Side-chain replacements in a nanobody modelled against a Flavobacterium DUF6150 family protein

The surface covered by the binder on this Flavobacterium DUF6150 family protein consisted mainly of strands and loops, with aromatic and aliphatic side chains lying among basic and polar ones. The binder was a 126-residue nanobody (VHH) with three binding loops, CDR1 to CDR3. All structures and effects on binding were computed, not measured, and may be mistaken.

Target sequence: MKKILFTTCFLISFCGYSQEYHIDNTNINSFKVYEVNAPEQADVFVFFVKNKGQINKKYCWFIGKRTATSSPIRYVYFPQQADLKIYRVKIKEQAGYKKGG

Starting design: QVQLVESGGGLVQAGGSLRLSCAASGRGYSIIAMGWYRQAPGKQRELVAAIDGDGTTVYGDFVKGRFTISRGNAKNTVYLQMNSLSVEDTAVYYCAAWALEIPDGDYGKFSLKKYWGQGTQVTVSS

Folding the sequences together gives this model.
Amino acid sequence: MKKILFTTCFLISFCGYSQEYHIDNTNINSFKVYEVNAPEQADVFVFFVKNKGQINKKYCWFIGKRTATSSPIRYVYFPQQADLKIYRVKIKEQAGYKKGG
Amino acid sequence: QVQLVESGGGLVQAGGSLRLSCAASGRGYSIIAMGWYRQAPGKQRELVAAIDGDGTTVYGDFVKGRFTISRGNAKNTVYLQMNSLSVEDTAVYYCAAWALEIPDGDYGKFSLKKYWGQGTQVTVSS
């Protein structure tokens, strides 16, 4: 019992399940993002990784095919519809940066 | 690669109506929104209407309830019903689509791109 709880907590904490997504443009419950062209317009900086094994911190996102651990995400056209406005960065160390910081 | 084909433009008298259609085609993409822009001579291209995947719509302020955007059953088609047209609505109307491209099925190479049609002329005469 304790080992199962530790394993689950470690996987959730270490793997960052909220950072693994699949595209679902028809699901009203998908997490909605808008990608901005200027960093000052973003809520947060995001680095996209090539596989889920490379997720090592918050805002290192993997987008792939639907799996048991992936969450639905969709890009929206209108910024006011977004749950989060993101700026894509090319340096993983910048993931999680916000405007002004 | 998304290709957009507009239809339904033409000449109409003030107070009249037109219905524009746009069909998207191509492979390796997922449409997240479609819409219409217009550009009159000497003016910047401006948003007329857009509709996203959950049916949420937005209209340019100048529309004032006269136009209605809708999606077709195939979801790769968008329509713009234009009513109560005036001379100020004369412009080239462009279909636009925002698409998530996944080259070669590789999600690590996805990109978000905007595509434009070639435009359809709407001319409103008095």

Residues were numbered sequentially along each chain, not by an antibody scheme. Each mutant was made from the best design so far and compared with it.

1. Ile32Leu in CDR1, Asp54Trp in CDR2 and Tyr107Leu in CDR3 were combined. The starting design could not be placed reliably on the target, so the original residues had no assignable contacts. Modelled with the target, the mutant was seemingly a weaker binder. Its placement was also uncertain, leaving the decline unexplained.

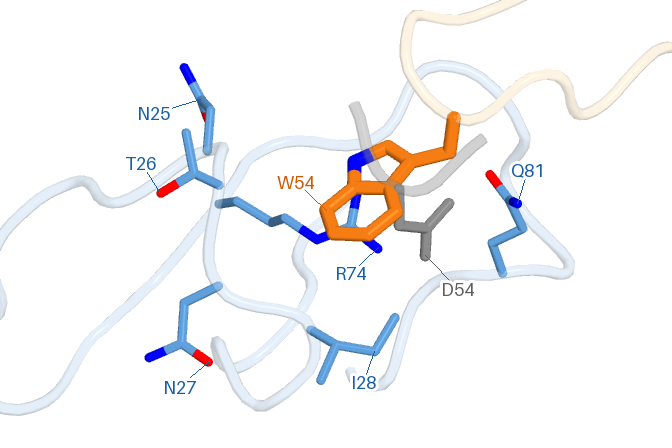
Asp54Trp near target Asn25, Thr26, Ile28 and Arg74, with the old side chain gray, the new one orange and target residues blue. Throughout, dashed lines are the polar contacts of just the one model drawn; only those that persist from model to model count as bonds in the text.

2. Ile31His and Ile32Tyr in CDR1 accompanied Ala50Trp in CDR2, again at positions without known partners. The predicted hold on the target was neither appreciably tighter nor looser. Adding these aromatic side chains did not produce a defined binding orientation, and the starting design was kept.

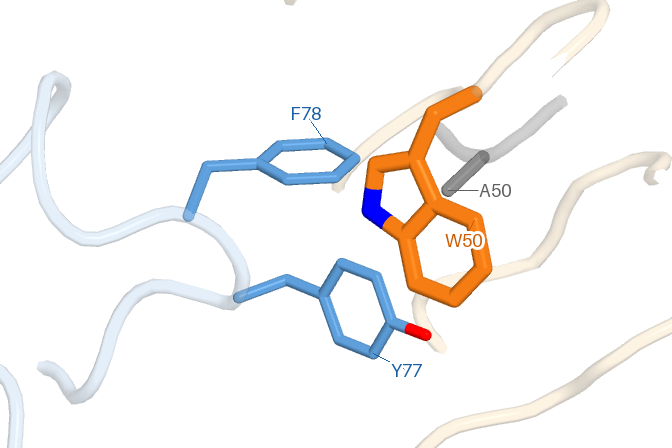
Ala50Trp beside target Tyr77 and Phe78.

3. Trp98Thr exchanged a large CDR3 ring, whose contacts were unknown, for a small polar group. Relative to the best design so far, it left the computed association essentially unaltered. Neither complex was well enough defined to reveal the role of the tryptophan, which was retained.

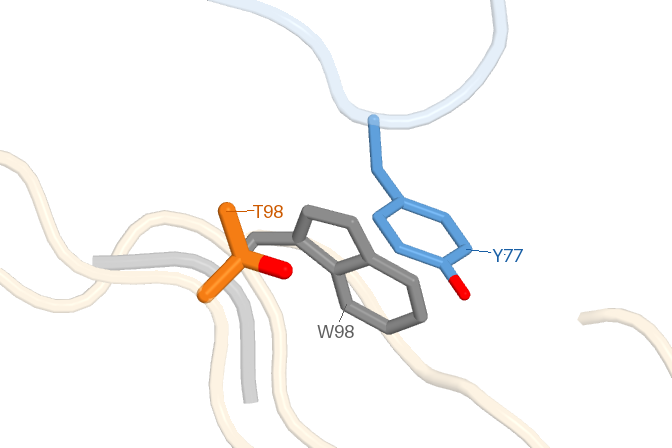
Trp98Thr beside target Tyr77.

4. Ser30Tyr in CDR1, Asp54Ile in CDR2 and Gly108Ser in CDR3 replaced residues with no established contacts. With these installed, the nanobody was predicted to be a superior binder, and all three were carried forward. It now adopted a definite orientation: Ile54 lay against target Thr26, Asn27, Ile28 and Arg74, Ser108 met target Lys50, and Tyr30 grazed target Asn25. Added packing or a less flexible CDR3 may have helped, but the contributions could not be separated.

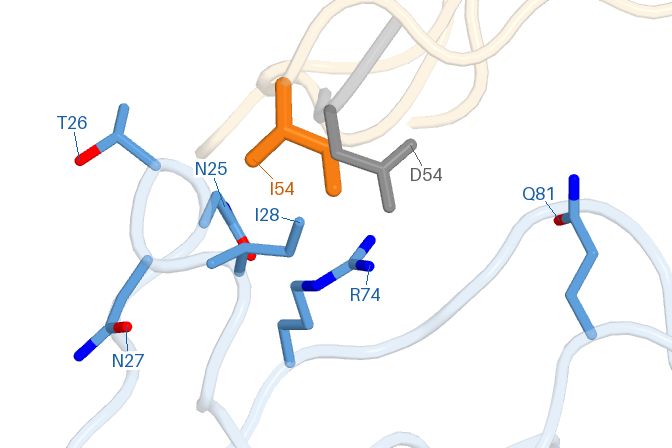
Asp54Ile with target Thr26, Asn27, Ile28 and Arg74.

5. Ile32Thr, Val58Tyr in CDR2 and Ser108Lys altered residues that had rested on target Tyr75, Phe78 and Lys50, respectively. Binding was expected to decrease relative to the best design so far. The mutant could no longer be positioned with confidence. Repulsion between the new lysine and target Lys50 was one plausible cause, and disturbed packing on the two aromatic rings was another.

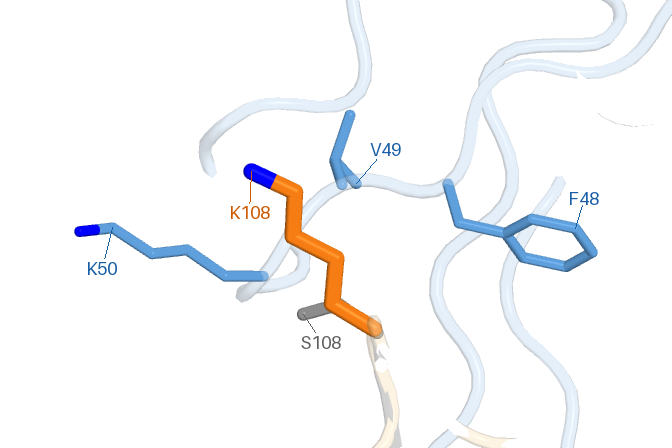
Ser108Lys with target Phe48, Val49 and Lys50.

6. Tyr30Ser was combined with Leu100Tyr and Leu112Tyr in CDR3. Tyr30 had skimmed target Asn25, while Leu100 and Leu112 had contacted target Ile23 and Tyr75, respectively. The predicted consequence for complex formation was a loss. No dependable arrangement emerged, possibly because the tyrosines were too bulky or polar for sites that had accommodated leucine.

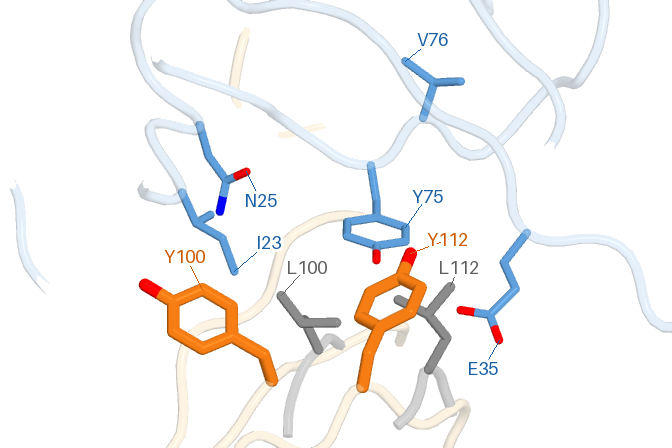
Leu100Tyr and Leu112Tyr with target Ile23, Asn25, Tyr75 and Val76.

7. Trp98Thr was made in mutant 4, where the tryptophan leaned on target Tyr77. In the modelled complex, this mutant seemed no different as a binder, and it was not retained. Thr98 only just reached the tyrosine, suggesting that extensive contact there was dispensable in this background.

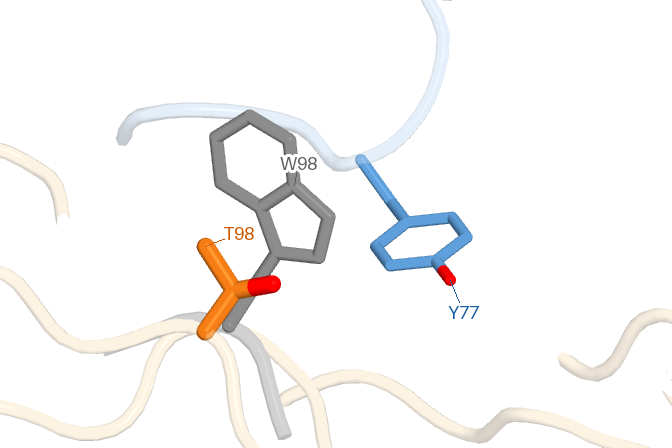
Trp98Thr next to target Tyr77.

8. Trp98Ile, Tyr107Asn and Phe110Asp removed three aromatic side chains from CDR3. Trp98 had touched target Tyr77, and Tyr107 target Ile63 and Gly64. Phe110 had lain against target Phe48, Tyr75 and Arg88, with a backbone hydrogen bond to that arginine. The computed hold on the target was about as tight as before, so mutant 4 was kept. The binder had shifted, however. Ile98 still met target Tyr77 and Asp110 scarcely reached target Arg88, while Asn107 contacted target Phe47, Phe48 and Arg88, hydrogen bonding to the Phe48 backbone and to Arg88. Binder Pro103 gained packing on target Phe48 and Ile63, and binder Lys109 a backbone hydrogen bond to target Arg88. These interactions may have offset the lost aromatic packing.

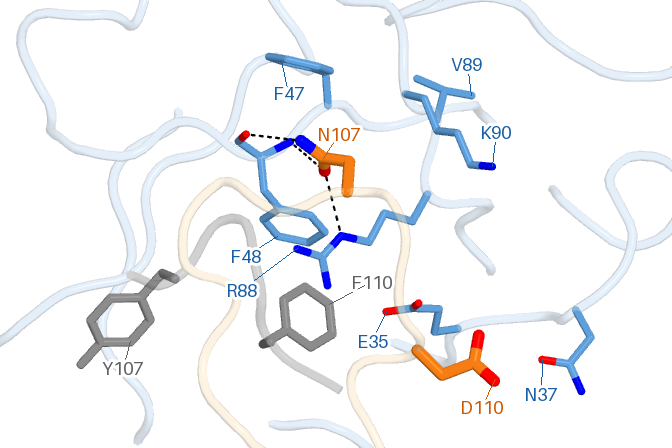
Tyr107Asn and Phe110Asp with target Phe47, Phe48 and Arg88, the old binder being laid onto the new pose.

9. Gly53Leu added a side chain in CDR2, where glycine had made only marginal contact with target Asn25 and Thr26. Relative to the best design so far, it strengthened the predicted association and was carried forward. Leu53 packed against both residues, probably filling space that glycine had left empty. Elsewhere, binder Trp98 gained contact with target Phe78, although binder Tyr37 lost a hydrogen bond to target Tyr77 and Phe110 its packing on target Arg88.

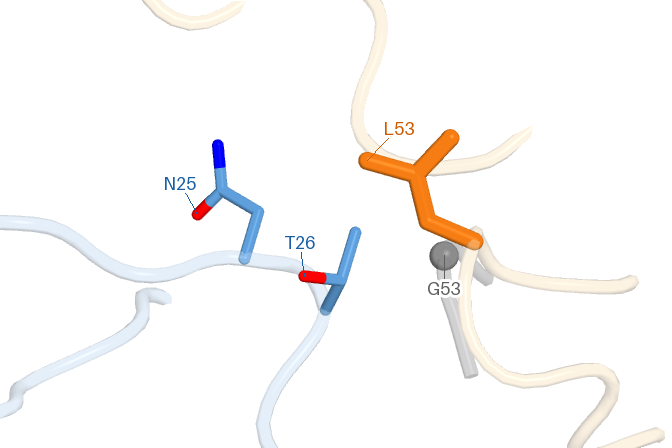
Gly53Leu beside target Asn25 and Thr26.

10. Tyr30Phe, Ile54Leu and Trp98Leu were introduced together. Tyr30 had brushed target Asn25, Ile54 had touched target Thr26, Ile28 and Arg74, and Trp98 had spanned target Tyr77 and Phe78. With these replacements, the nanobody was predicted to be an inferior binder. Phe30 settled against target Asn25 and binder Lys114 reached target Tyr77, but Leu54 lost target Arg74, Leu98 lost target Phe78, and binder Tyr107 lost a contact with target Ile23. The packing given up apparently outweighed that gained.

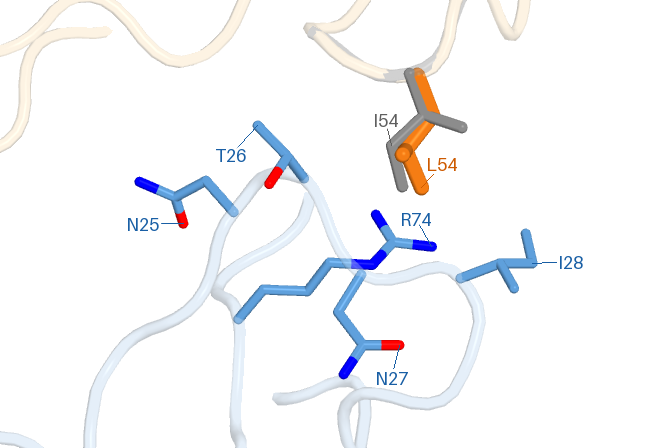
Ile54Leu with target Thr26, Ile28 and Arg74.

11. Ile32Asp, Trp98Pro and Tyr107Ala affected separate patches. Ile32 had contacted target Asn25 and Tyr75, Trp98 target Tyr77 and Phe78, and Tyr107 target Ile23, Ile63 and Gly64. Binding was expected to fall far below that of the best design so far. No reliable complex was obtained. A charge at a nonpolar contact, a backbone constrained by proline and the removal of two aromatic side chains could each have contributed.

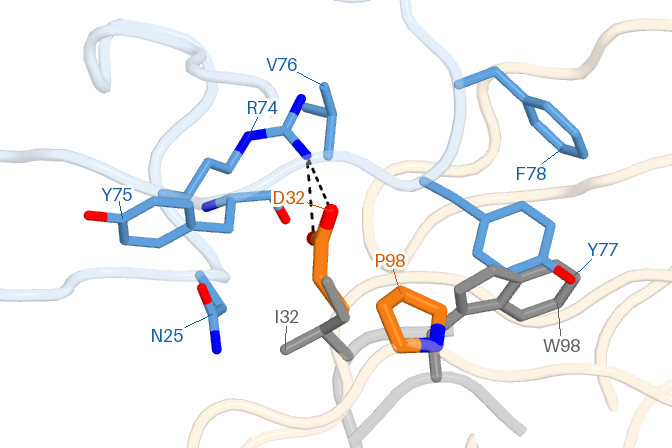
Ile32Asp and Trp98Pro with target Asn25, Tyr75, Tyr77 and Phe78.

12. Val58Lys was combined with Ile102Leu and Tyr107Pro in CDR3. Val58 had rested on target Phe78 and Tyr107 on target Ile23, Ile63 and Gly64, whereas Ile102 had no consistent partner. For complex formation, the computed result was a loss. Lys58 still touched target Phe78, Leu102 remained unengaged, and Pro107 met target Lys50, Phe62 and Ile63. Binder Trp98 lost target Phe78. Lysine may have suited the phenyl ring less well than valine, or proline may have distorted CDR3.

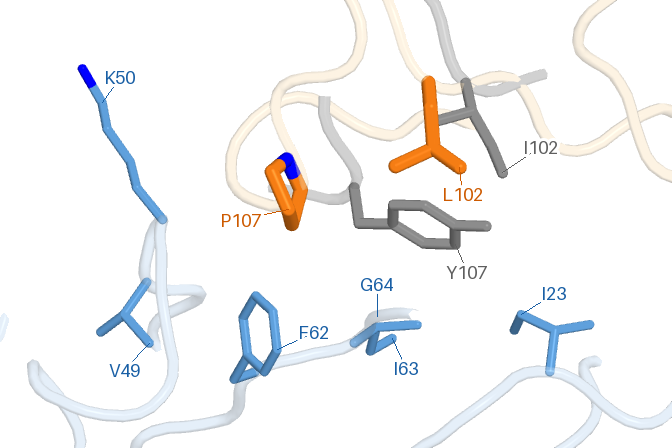
Tyr107Pro and Ile102Leu with target Ile23, Lys50, Phe62, Ile63 and Gly64.

13. Leu100Trp, Tyr107Ile and Phe110Asp all lay in CDR3. Leu100 had touched target Ile23, and Tyr107 target Ile23, Ile63 and Gly64. Phe110 had contacted target Phe48, Ile63 and Tyr75, with its backbone bonded to target Arg88. As modelled, the mutant was seemingly a much weaker binder. Its orientation was unresolved, with no evidence of the rearrangement that accompanied Asp110 in mutant 8. Crowding at position 100 and a carboxylate facing a hydrophobic patch were plausible causes.

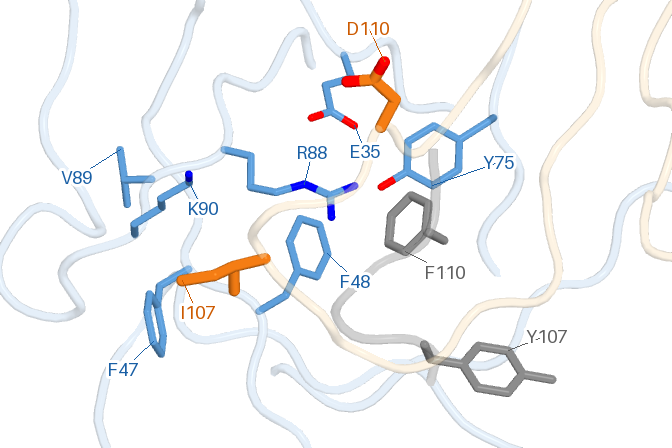
Tyr107Ile and Phe110Asp, laid onto the earlier design's pose, with target Phe47, Phe48, Tyr75 and Arg88.

14. Trp98Thr was made in mutant 9, where the tryptophan reached both target Tyr77 and Phe78. The predicted hold on the target was looser. Thr98 kept only the tyrosine contact, and binder Ser108 lost a backbone hydrogen bond to target Arg88. Binder Tyr37 regained its hydrogen bond to target Tyr77, while Ala50 and Phe110 gained packing on target Phe78 and Arg88, respectively, apparently without compensating. Comparison with mutants 3 and 7 suggested that the value of Trp98 depended on the surrounding interface.

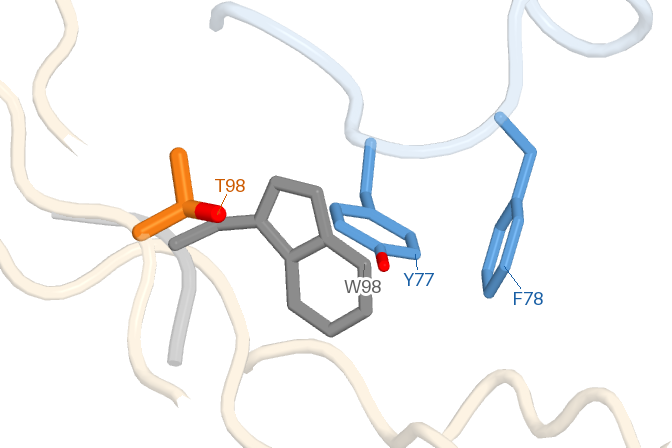
Trp98Thr with target Tyr77 and Phe78.

15. Ile54Tyr, Leu100Phe and Phe110Asp were combined. Ile54 had lain against target Thr26, Ile28 and Arg74, Leu100 against target Ile23, and Phe110 against target Phe48, Ile63 and Tyr75. With these installed, the nanobody was predicted to be a markedly inferior binder. Its contacts could not be assigned. As in mutant 13, a larger residue at 100 coincided with a charge at 110, although the bulk of Tyr54 may also have mattered.

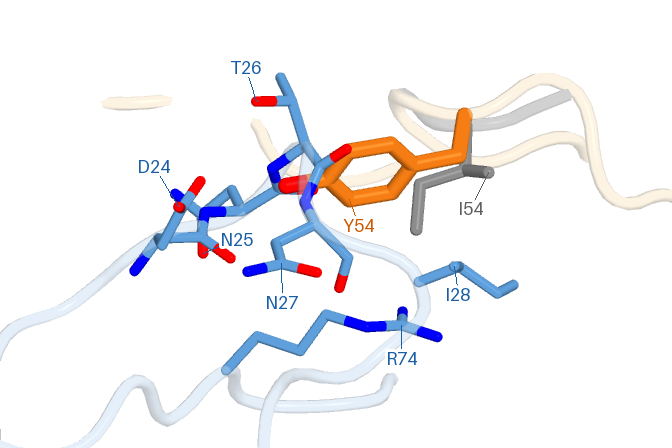
Ile54Tyr, laid onto the earlier design's pose, with target Thr26, Asn27, Ile28 and Arg74.

16. Tyr30Gly, Ile54Asp and Phe110Ile changed each binding loop. Tyr30 had grazed target Asn25, Ile54 had contacted target Thr26, Ile28 and Arg74, and Phe110 had covered target Phe48, Ile63 and Tyr75. Binding was expected to increase greatly over the best design so far, and all three were retained. Gly30 still hardly touched target Asn25, while Asp54 formed a salt bridge with target Arg74. Ile110 packed against target Ile23 and Phe48 and kept the backbone hydrogen bond to target Arg88. Binder Asp52 exchanged its own salt bridge with target Arg74 for contact with target Phe78, which binder Leu47 and Trp98 no longer reached, and Ile32 gained target Val76 and Tyr77. The new charge pairing and aliphatic packing may have seated the binder better. Asp54 had also been present in the starting design, so any benefit from it probably depended on other positions.

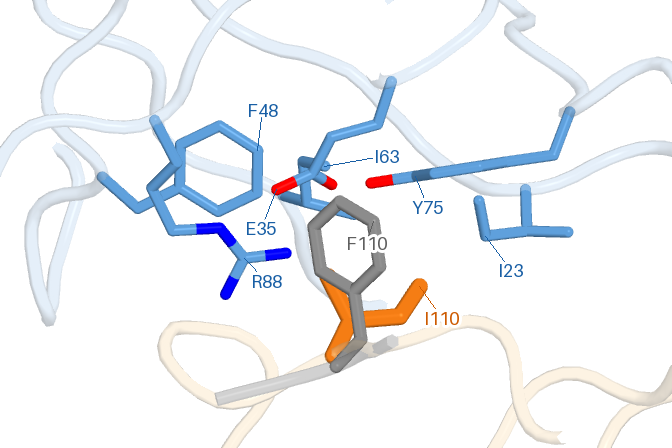
Phe110Ile with target Ile23, Phe48, Ile63, Tyr75 and Arg88.

Mutant 16 was the best design overall, differing from the start by Ser30Gly, Gly53Leu, Gly108Ser and Phe110Ile. Its predicted binding was far better than that of the starting design, and its interface was modelled with moderate confidence.

Final design: QVQLVESGGGLVQAGGSLRLSCAASGRGYGIIAMGWYRQAPGKQRELVAAIDLDGTTVYGDFVKGRFTISRGNAKNTVYLQMNSLSVEDTAVYYCAAWALEIPDGDYSKISLKKYWGQGTQVTVSS

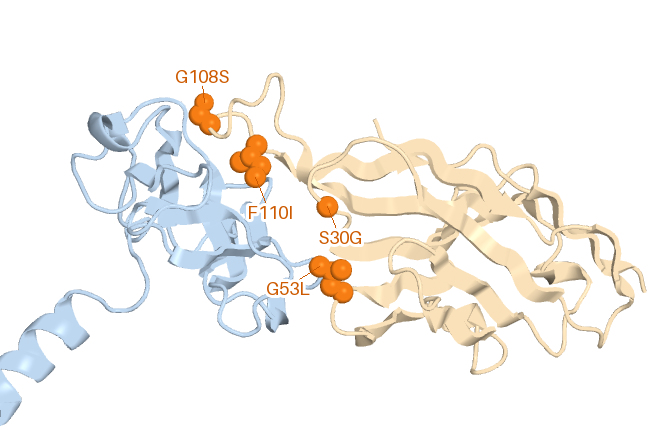
The whole final complex, with the target pale blue, the binder pale orange and side chains that differ from the start as orange spheres.

The predictions favored a binder that covered two largely hydrophobic patches and made polar contacts beside them. Target Tyr75 to Phe78 was covered mainly by binder Ile32, Ala33, Ala50, Val58 and Trp98, together with Asp52 and Thr56, the latter also hydrogen bonding to target Gln81. Target Ile23, Phe48 and Ile63 were covered by CDR3, with aliphatic residues favored at 100 and 110 and tyrosine at 107. A small serine at 108 lay against target Phe48 and Lys50, and the backbone at 108 and 110 bonded to target Arg88. In CDR2, the predictions favored aspartate at 54 opposite target Arg74, in the final context, and leucine at 53 against target Asn25, the only gain traced to a single replacement.

The predictions disfavored shrinking Trp98 to threonine once Leu53 was present. On the less direct evidence of combined replacements, they also argued against aromatic residues at 54 or 100, charges at 32 or 58, lysine at 108, proline at 98 or 107, and aspartate at 110 without a compensating shift of the binder.